The target is a MoaD/ThiS family protein from Zooshikella, possibly a single domain of it.

Target sequence: MKLTVFLQGQLRHLIGKDEVVLSLPTPSLSVALHMLCELPFGSRLLAQDGSISPSILFFLGDQQICATDDVSFKHGDTLTLLSPISGG

Starting nanobody, numbered sequentially along the chain: QVKLQQSGGGLVQPGGSLRLSCAASESISSIYEEGWYRQAPGNQRELVATIYSPNAYVYADSVKGRFTISRDNAKNTVYLQMNNLEPGDTAVYYCNLVLYDSEDDEYDYWGQGTQVTVSS

Predicted starting complex, target first:
Amino acid sequence: MKLTVFLQGQLRHLIGKDEVVLSLPTPSLSVALHMLCELPFGSRLLAQDGSISPSILFFLGDQQICATDDVSFKHGDTLTLLSPISGG
Amino acid sequence: QVKLQQSGGGLVQPGGSLRLSCAASESISSIYEEGWYRQAPGNQRELVATIYSPNAYVYADSVKGRFTISRDNAKNTVYLQMNNLEPGDTAVYYCNLVLYDSEDDEYDYWGQGTQVTVSS
Repeated sequence: MKLTVFLQGQLRHLIGKDEVVLSLPTPSLSVALHMLCELPFGSRLLAQDGSISPSILFFLGDQQICATDDVSFKHGDTLTLLSPISGG
Repeated sequence: QVKLQQSGGGLVQPGGSLRLSCAASESISSIYEEGWYRQAPGNQRELVATIYSPNAYVYADSVKGRFTISRDNAKNTVYLQMNNLEPGDTAVYYCNLVLYDSEDDEYDYWGQGTQVTVSS
């Protein structure tokens, strides 16, 4: 299953891409987040303790969700990661 | 120092196909990002495709469904298969390799550029 992940705010700026497509072996949020964290820019998604940064907002389509929600993706779903722009 | 050698490209009619190749001078285990960019006269260089892994990639909207990025690890080569070419695809195509070291520093390497011309 292919999932389009949109990158917005600080993440778009730091990564230099608007989106990334993931080929998920399992259509779940936890798998998608694990794969994202293993990419070269994955460290930008993590807090100091290695957990997903609480400053990142997650959206399923236009619906805000939590990184820990039990989400199963369906065909046509999109995931958005938004890191608010900060002064540093 | 990594060097990138591009091949492929040339003149093709609309609807035609080309495959671009970009071979790295050495095997590099720390490669995390490879991609293709293009620049037409009077325009800024724009992203065409990026591959992070077989399961994570990016395509520009203008090339989705027509272009495919792939990597042959044994040959240290990244490819761009371009199908159903249009005059708007005319540009110099550059391959790009990004490395990260243990200090989270990025090192960019670029190929020499390959002209692709789609004549109507």

All the structures and binding outcomes here are computational estimates, and none has been measured.

## Candidate 1: position 55

We begin with Asn55 to Gly, in the binder's CDR2 loop. The predicted call is much weaker binding. In the parent, meaning the best design so far, Asn55 rests against the target's Ser23, and their backbones share a hydrogen bond. With glycine, no reliable pose emerges. Glycine could still make that bond, so the lost side chain or a floppier loop may be responsible.

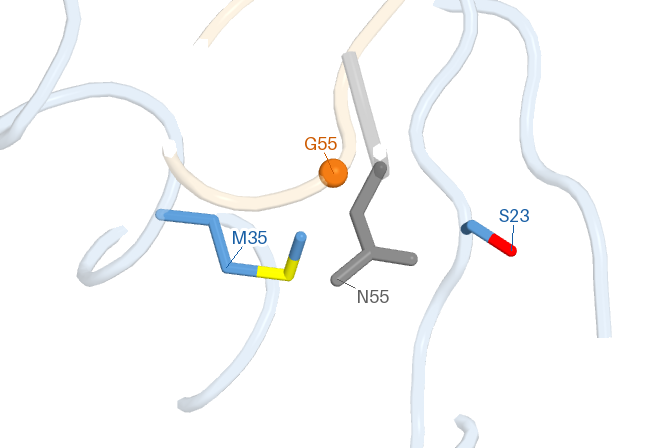
Asn55 to Gly near target Ser23 and Met35, with the old side chain in gray, the new in orange and target residues in blue. The close-ups each come from a single predicted structure, whose polar contacts are dashed; the text counts only contacts that most of the models share.

## Candidate 2: position 52

Given Tyr52 to Leu, also in CDR2, we expect sharply diminished binding. The parent's tyrosine lies against the target's Val20, Pro40 and Phe41, while the variant cannot be placed with any certainty. Leucine is hydrophobic too, which suggests that this patch needs something more, perhaps the reach and flat face of a ring.

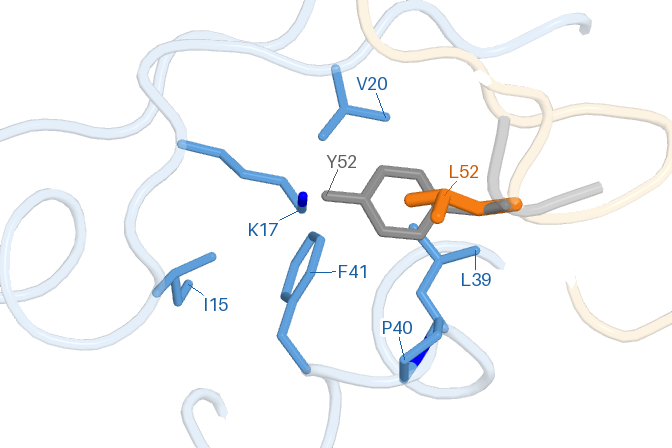
Tyr52 to Leu, with target Lys17, Val20, Leu39, Pro40 and Phe41.

## Candidate 3: positions 55 and 56

Pairing Asn55 to Tyr with Ala56 to Ser gives a badly compromised binder in the prediction. These CDR2 residues originally meet the target's Ser23 and Leu39, respectively, and after the swaps the pose is uncertain. Tyrosine may crowd the backbone pairing, or serine may be too polar beside a leucine; we cannot separate the two.

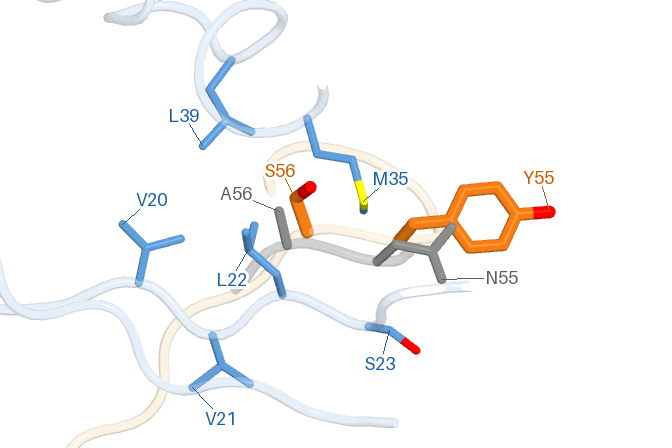
Asn55 to Tyr and Ala56 to Ser, with target Val21, Ser23, Met35 and Leu39.

## Candidate 4: positions 104 and 106

With Asp104 to Arg and Glu106 to Arg in CDR3, the binder's predicted hold tightens greatly. Asp104 only grazed the target's Ser43, and Glu106 had no lasting contact. Now the backbone of Arg104 hydrogen-bonds to the target's Arg44, and Arg106 bonds to the backbone of the target's Ile15, despite the like charge of target Lys17 nearby.

Elsewhere, the binder's Tyr52 leaves target Pro40 for Lys17 and bonds to the backbone of target Glu19, while the binder's Asp61 escapes that glutamate's repulsion. Arginine's reach may help, as may making a very acidic loop less so, but neither swap can claim the credit alone. Both go forward in the new parent.

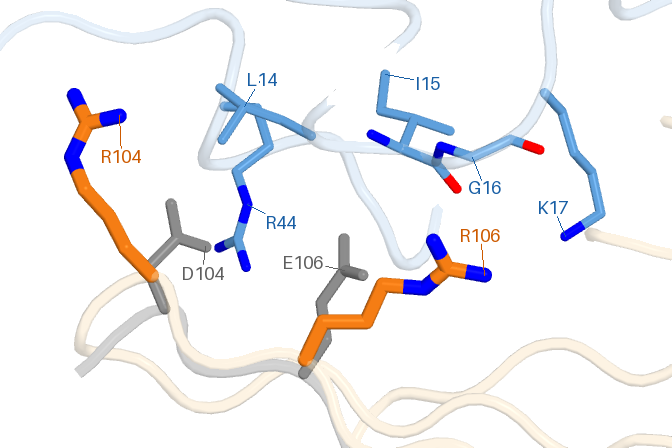
Asp104 to Arg and Glu106 to Arg, with the old binder laid onto the new pose beside target Ile15, Lys17 and Arg44.

## Candidate 5: position 57

Predicted binding by the Tyr57 to Glu variant trails the parent's by a wide margin. This CDR2 tyrosine hydrogen-bonds to the target's Lys2 and lies against its Val21, with which it also pairs backbones. Glutamate keeps the pairing and forms a salt bridge to Lys2, but gives up the side-chain packing. The pose shifts, and the binder's Glu33 loses its salt bridge to target Lys17. The new charge pair apparently cannot make up for the ring.

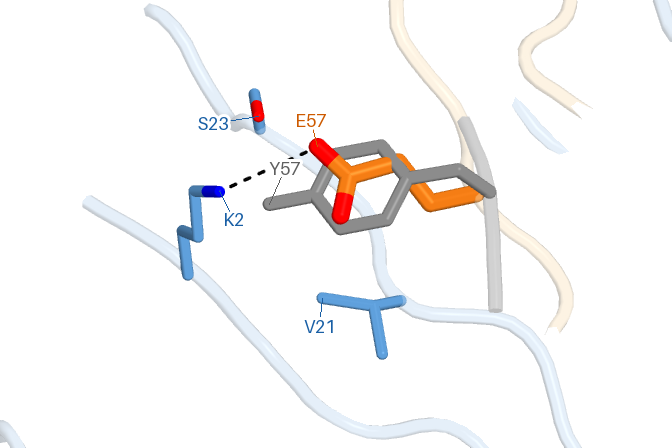
Tyr57 to Glu, with target Lys2, Val21 and Ser23.

## Candidate 6: position 58

Against the parent, Val58 to Met raises predicted affinity. Both versions of this CDR2 residue lean on the target's Glu19, so the contacts offer no clear explanation. The longer methionine may cover more of that glutamate's nonpolar stem. Met58 joins the parent.

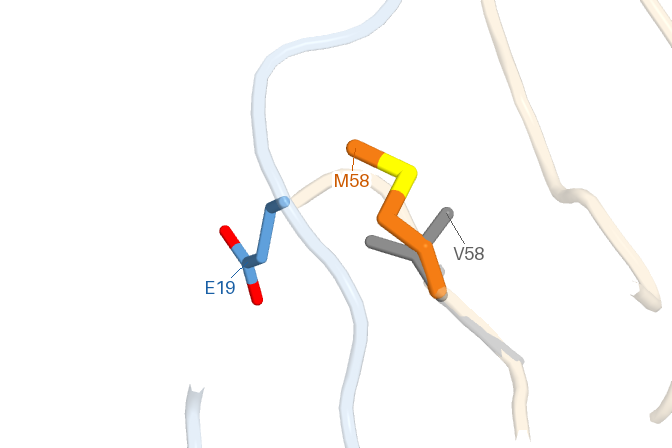
Val58 to Met, with target Glu19.

## Candidate 7: positions 32 and 101

Next comes Tyr32 to Asp in CDR1, with Asp101 to Ile in CDR3. The predicted call is a large drop in binding. Asp32 sits against the target's Pro40, which the tyrosine only brushed, but the binder's Ile31 and Glu33 lose their hold on that proline. Ile101 makes no lasting contact, whereas the backbone of Asp101 bonded to the target's Arg44. Either swap could be unsettling its loop.

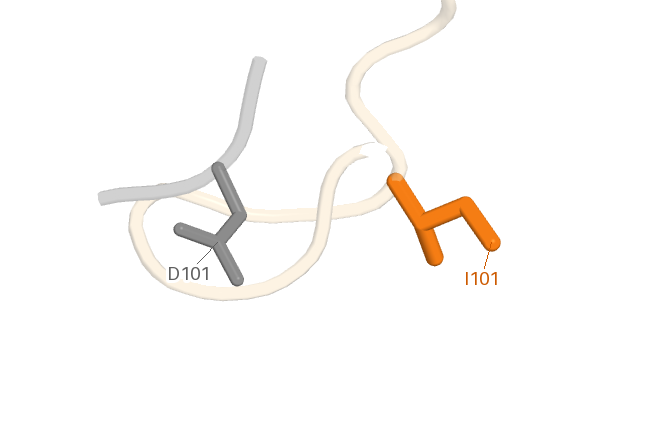
Asp101 to Ile, with the old binder laid onto the new pose and no target residue close enough to draw.

## Candidate 8: positions 53 and 57

Given Ser53 to Gly and Tyr57 to Asn, both in CDR2, we expect far poorer binding. Ser53 makes only glancing contact with the target's Leu39, while Tyr57 engages its Lys2 and Val21. The variant finds no dependable pose. Losing the ring is a plausible cause, as with Glu57, although glycine may also loosen the loop.

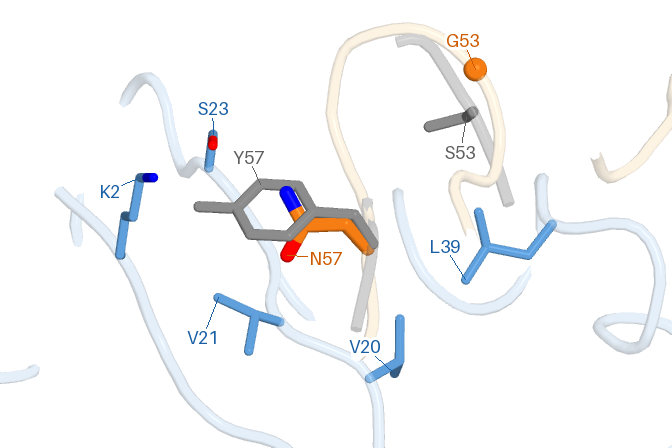
Ser53 to Gly and Tyr57 to Asn, with target Lys2, Val21 and Leu39.

## Candidate 9: positions 100 and 106

The variant with Tyr100 to Ser and Arg106 to Phe is modelled as a much weaker binder. In the parent, both CDR3 residues hydrogen-bond to the backbone of the target's Ile15, and Tyr100 also nestles against target Pro40, Phe41 and Arg44. Neither replacement stays in touch with the target. Serine is probably too short, and phenylalanine's side chain has no hydrogen-bond donor, so both may contribute.

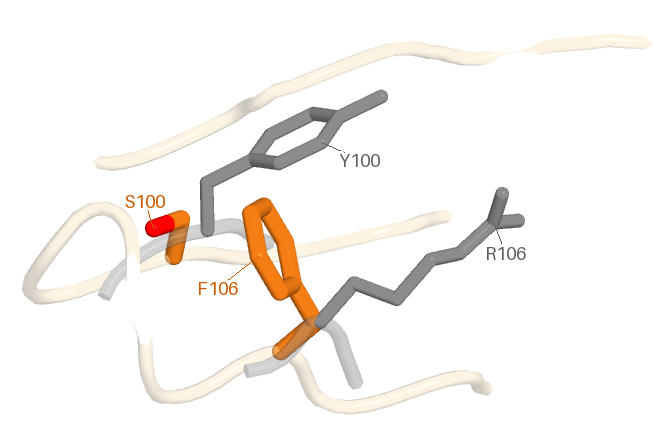
Tyr100 to Ser and Arg106 to Phe, with the old binder laid onto the new pose and no target residue near enough to draw.

## Candidate 10: position 57

When Tyr57 to Glu is made in the parent that now carries Met58, the predicted hold loosens greatly. The tyrosine reaches the target's Lys2 and Val21 as before, but this time the glutamate variant has no trustworthy pose. Seeing the loss in two backgrounds strengthens the case that this strand prefers a ring to a complementary charge.

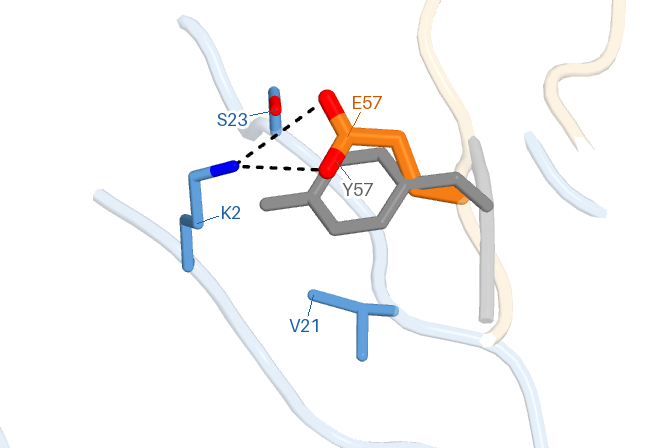
Tyr57 to Glu, with target Lys2, Val21 and Ser23.

## Candidate 11: positions 32 and 100

With Tyr32 to Glu and Tyr100 to Val, computed binding falls far behind the parent's. Tyr32 merely skims the target's Pro40, whereas Tyr100 spans target Ile15, Pro40, Phe41 and Arg44. The variant's placement is too uncertain to show new contacts. Valine likely cannot fill the ring's space, though the acid at position 32 may also cost something.

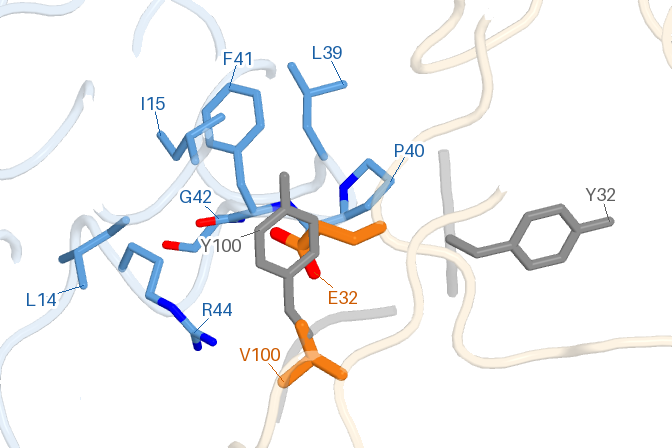
Tyr32 to Glu and Tyr100 to Val, laid onto the parent's pose beside target Ile15, Pro40, Phe41 and Arg44.

## Candidate 12: positions 34 and 58

Taking the parent as baseline, Glu34 to Met together with Met58 to Phe lifts predicted affinity. Position 34, in CDR1, makes no sustained target contact either way. Phe58 lies against the target's Glu19, as methionine did, and the binder's Arg106 gains a hydrogen bond to the backbone of target Leu14. The ring may offer a broader surface, or Met34 may help the loops settle, but the contacts do not decide it. We carry both forward.

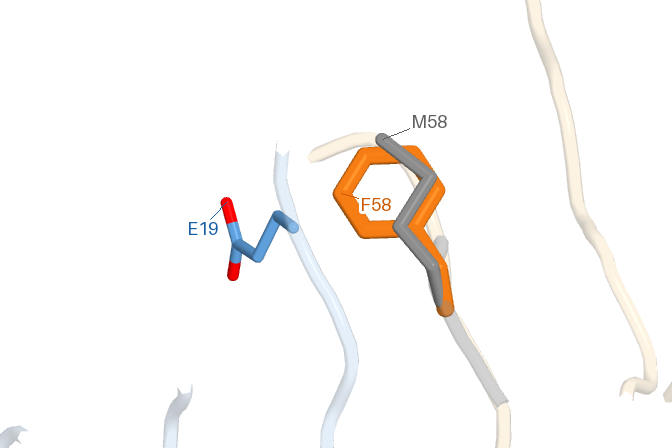
Met58 to Phe, with target Glu19.

## Candidate 13: positions 31 and 52

Now we take Ile31 to Trp in CDR1, with Tyr52 to Ile. The predicted call is greatly reduced binding. Trp31 still meets the target's Pro40. Ile52 keeps the tyrosine's partners, target Lys17, Val20, Leu39 and Phe41, and adds Pro40. However, the binder's Leu47 leaves target Lys17, and its Arg106 loses the bond to target Leu14 and the packing against Ile15. Either swap may alter how the binder sits, so touching the same residues need not mean fitting as well.

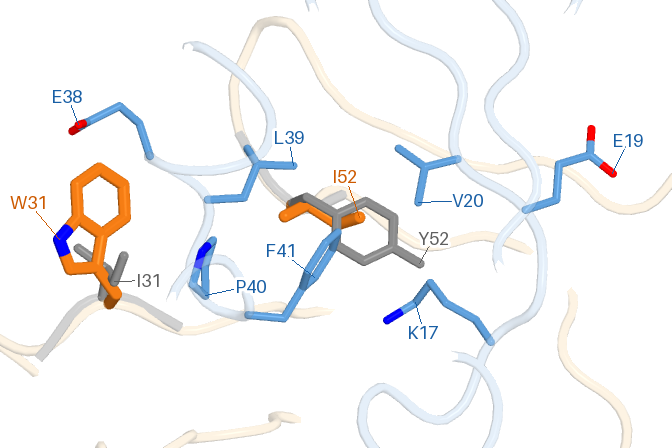
Ile31 to Trp and Tyr52 to Ile, with target Lys17, Val20, Leu39, Pro40 and Phe41.

## Candidate 14: positions 100 and 102

Given Tyr100 to Ser and Ser102 to Gly, expected binding is severely diminished. Position 102 has no regular target partner before or after. Ser100 just brushes the target's Pro40, giving up the tyrosine's contacts with target Ile15, Phe41 and Arg44. The backbones of the binder's Asp101 and Asp105 also let go of Arg44. The ring may brace CDR3, though added flexibility from glycine could matter too.

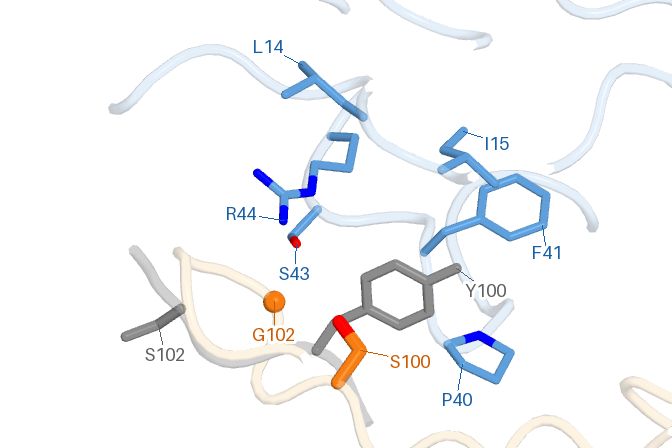
Tyr100 to Ser and Ser102 to Gly, with target Ile15, Pro40, Phe41 and Arg44.

## Candidate 15: position 100

The Tyr100 to His variant behaves about like the parent in the prediction. Histidine keeps the packing against the target's Ile15, Pro40, Phe41 and Arg44, and hydrogen-bonds to Arg44 in place of the Ile15 backbone. Some neighboring bonds rearrange, yet a smaller ring seems to be enough. The parent keeps its tyrosine.

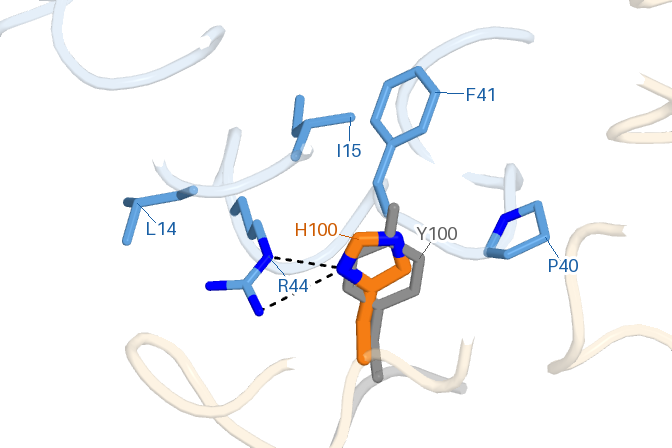
Tyr100 to His, with target Ile15, Pro40, Phe41 and Arg44.

## Candidate 16: positions 33 and 52

With Glu33 to Gly and Tyr52 to Val in place, the modelled hold slackens dramatically. In CDR1, Glu33 forms a salt bridge with the target's Lys17 and touches its Pro40, while Tyr52 covers that same lysine and the adjoining hydrophobic patch. No convincing pose remains. Stripping both the charge partner and the ring from around Lys17 is a likely cause, with their shares unknown.

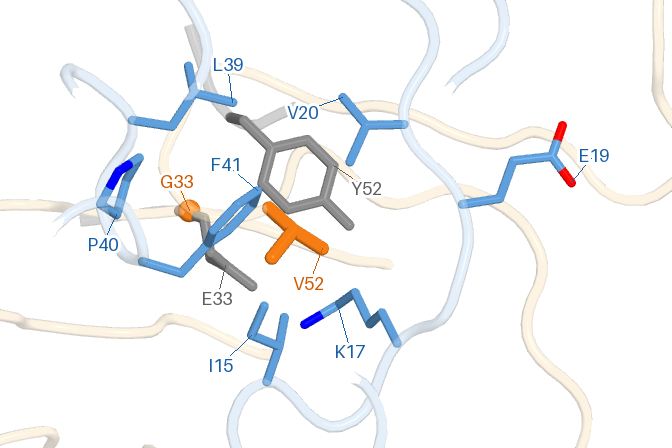
Glu33 to Gly and Tyr52 to Val, laid onto the parent's pose beside target Lys17, Val20, Leu39 and Phe41.

## Candidate 17: position 100

Predicted binding by the Tyr100 to Phe variant resembles the parent's. Phenylalanine preserves the packing against the target's Ile15, Pro40, Phe41 and Arg44. The hydroxyl's bond to the Ile15 backbone disappears, as does the bond from the binder's Arg106 to target Leu14. Together with histidine, this suggests that the ring matters more than the hydroxyl. The parent is unchanged.

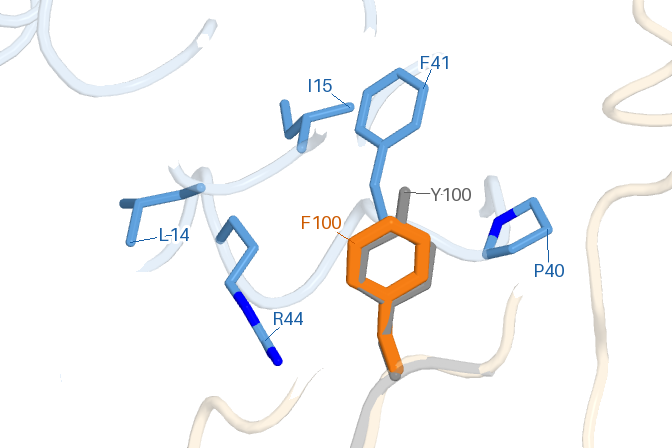
Tyr100 to Phe, with target Ile15, Pro40, Phe41 and Arg44.

## What the predictions favor

The best design is candidate 12, which carries Glu34 to Met, Val58 to Phe, Asp104 to Arg and Glu106 to Arg. Its interface is confidently modelled, and it is predicted to bind far better than the start.

Final sequence: QVKLQQSGGGLVQPGGSLRLSCAASESISSIYEMGWYRQAPGNQRELVATIYSPNAYFYADSVKGRFTISRDNAKNTVYLQMNNLEPGDTAVYYCNLVLYDSERDRYDYWGQGTQVTVSS

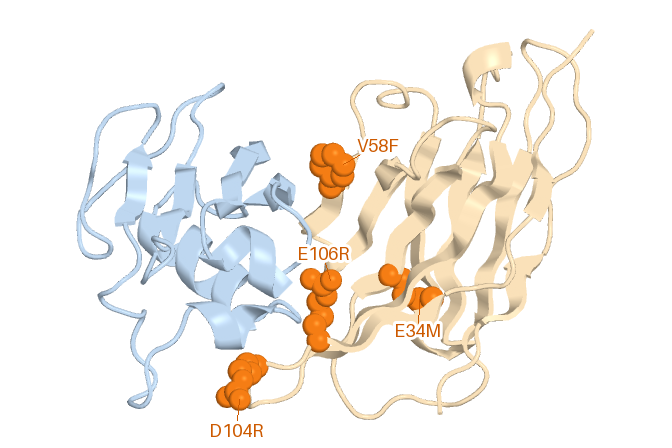
The whole final complex, with the target in pale blue, the binder in pale orange and side chains that differ from the start as orange spheres.

The predictions favor rings at three binder positions. Tyr52 covers the target's Lys17, Val20, Leu39 and Phe41, and Tyr57 lies along its Lys2 and Val21. Position 100 fills the space by target Ile15, Pro40, Phe41 and Arg44, where Tyr, Phe and His serve about equally.

Around those rings, they favor keeping the binder's Asn55 and Tyr57 paired with the backbones of target Ser23 and Val21, and its Glu33 opposite target Lys17. Position 58 suits a larger hydrophobic side chain against target Glu19. In CDR3, Arg104 and Arg106 are favored as a pair over the original acids, with Arg106 reaching the backbone of target Leu14 and Ile15. Met34 comes along without separate evidence of its own.

They argue against small or aliphatic replacements for the rings, glycine at binder position 55, and trading Tyr57 for a salt bridge. Acids at binder position 32 also look unpromising, though they appear only alongside other swaps.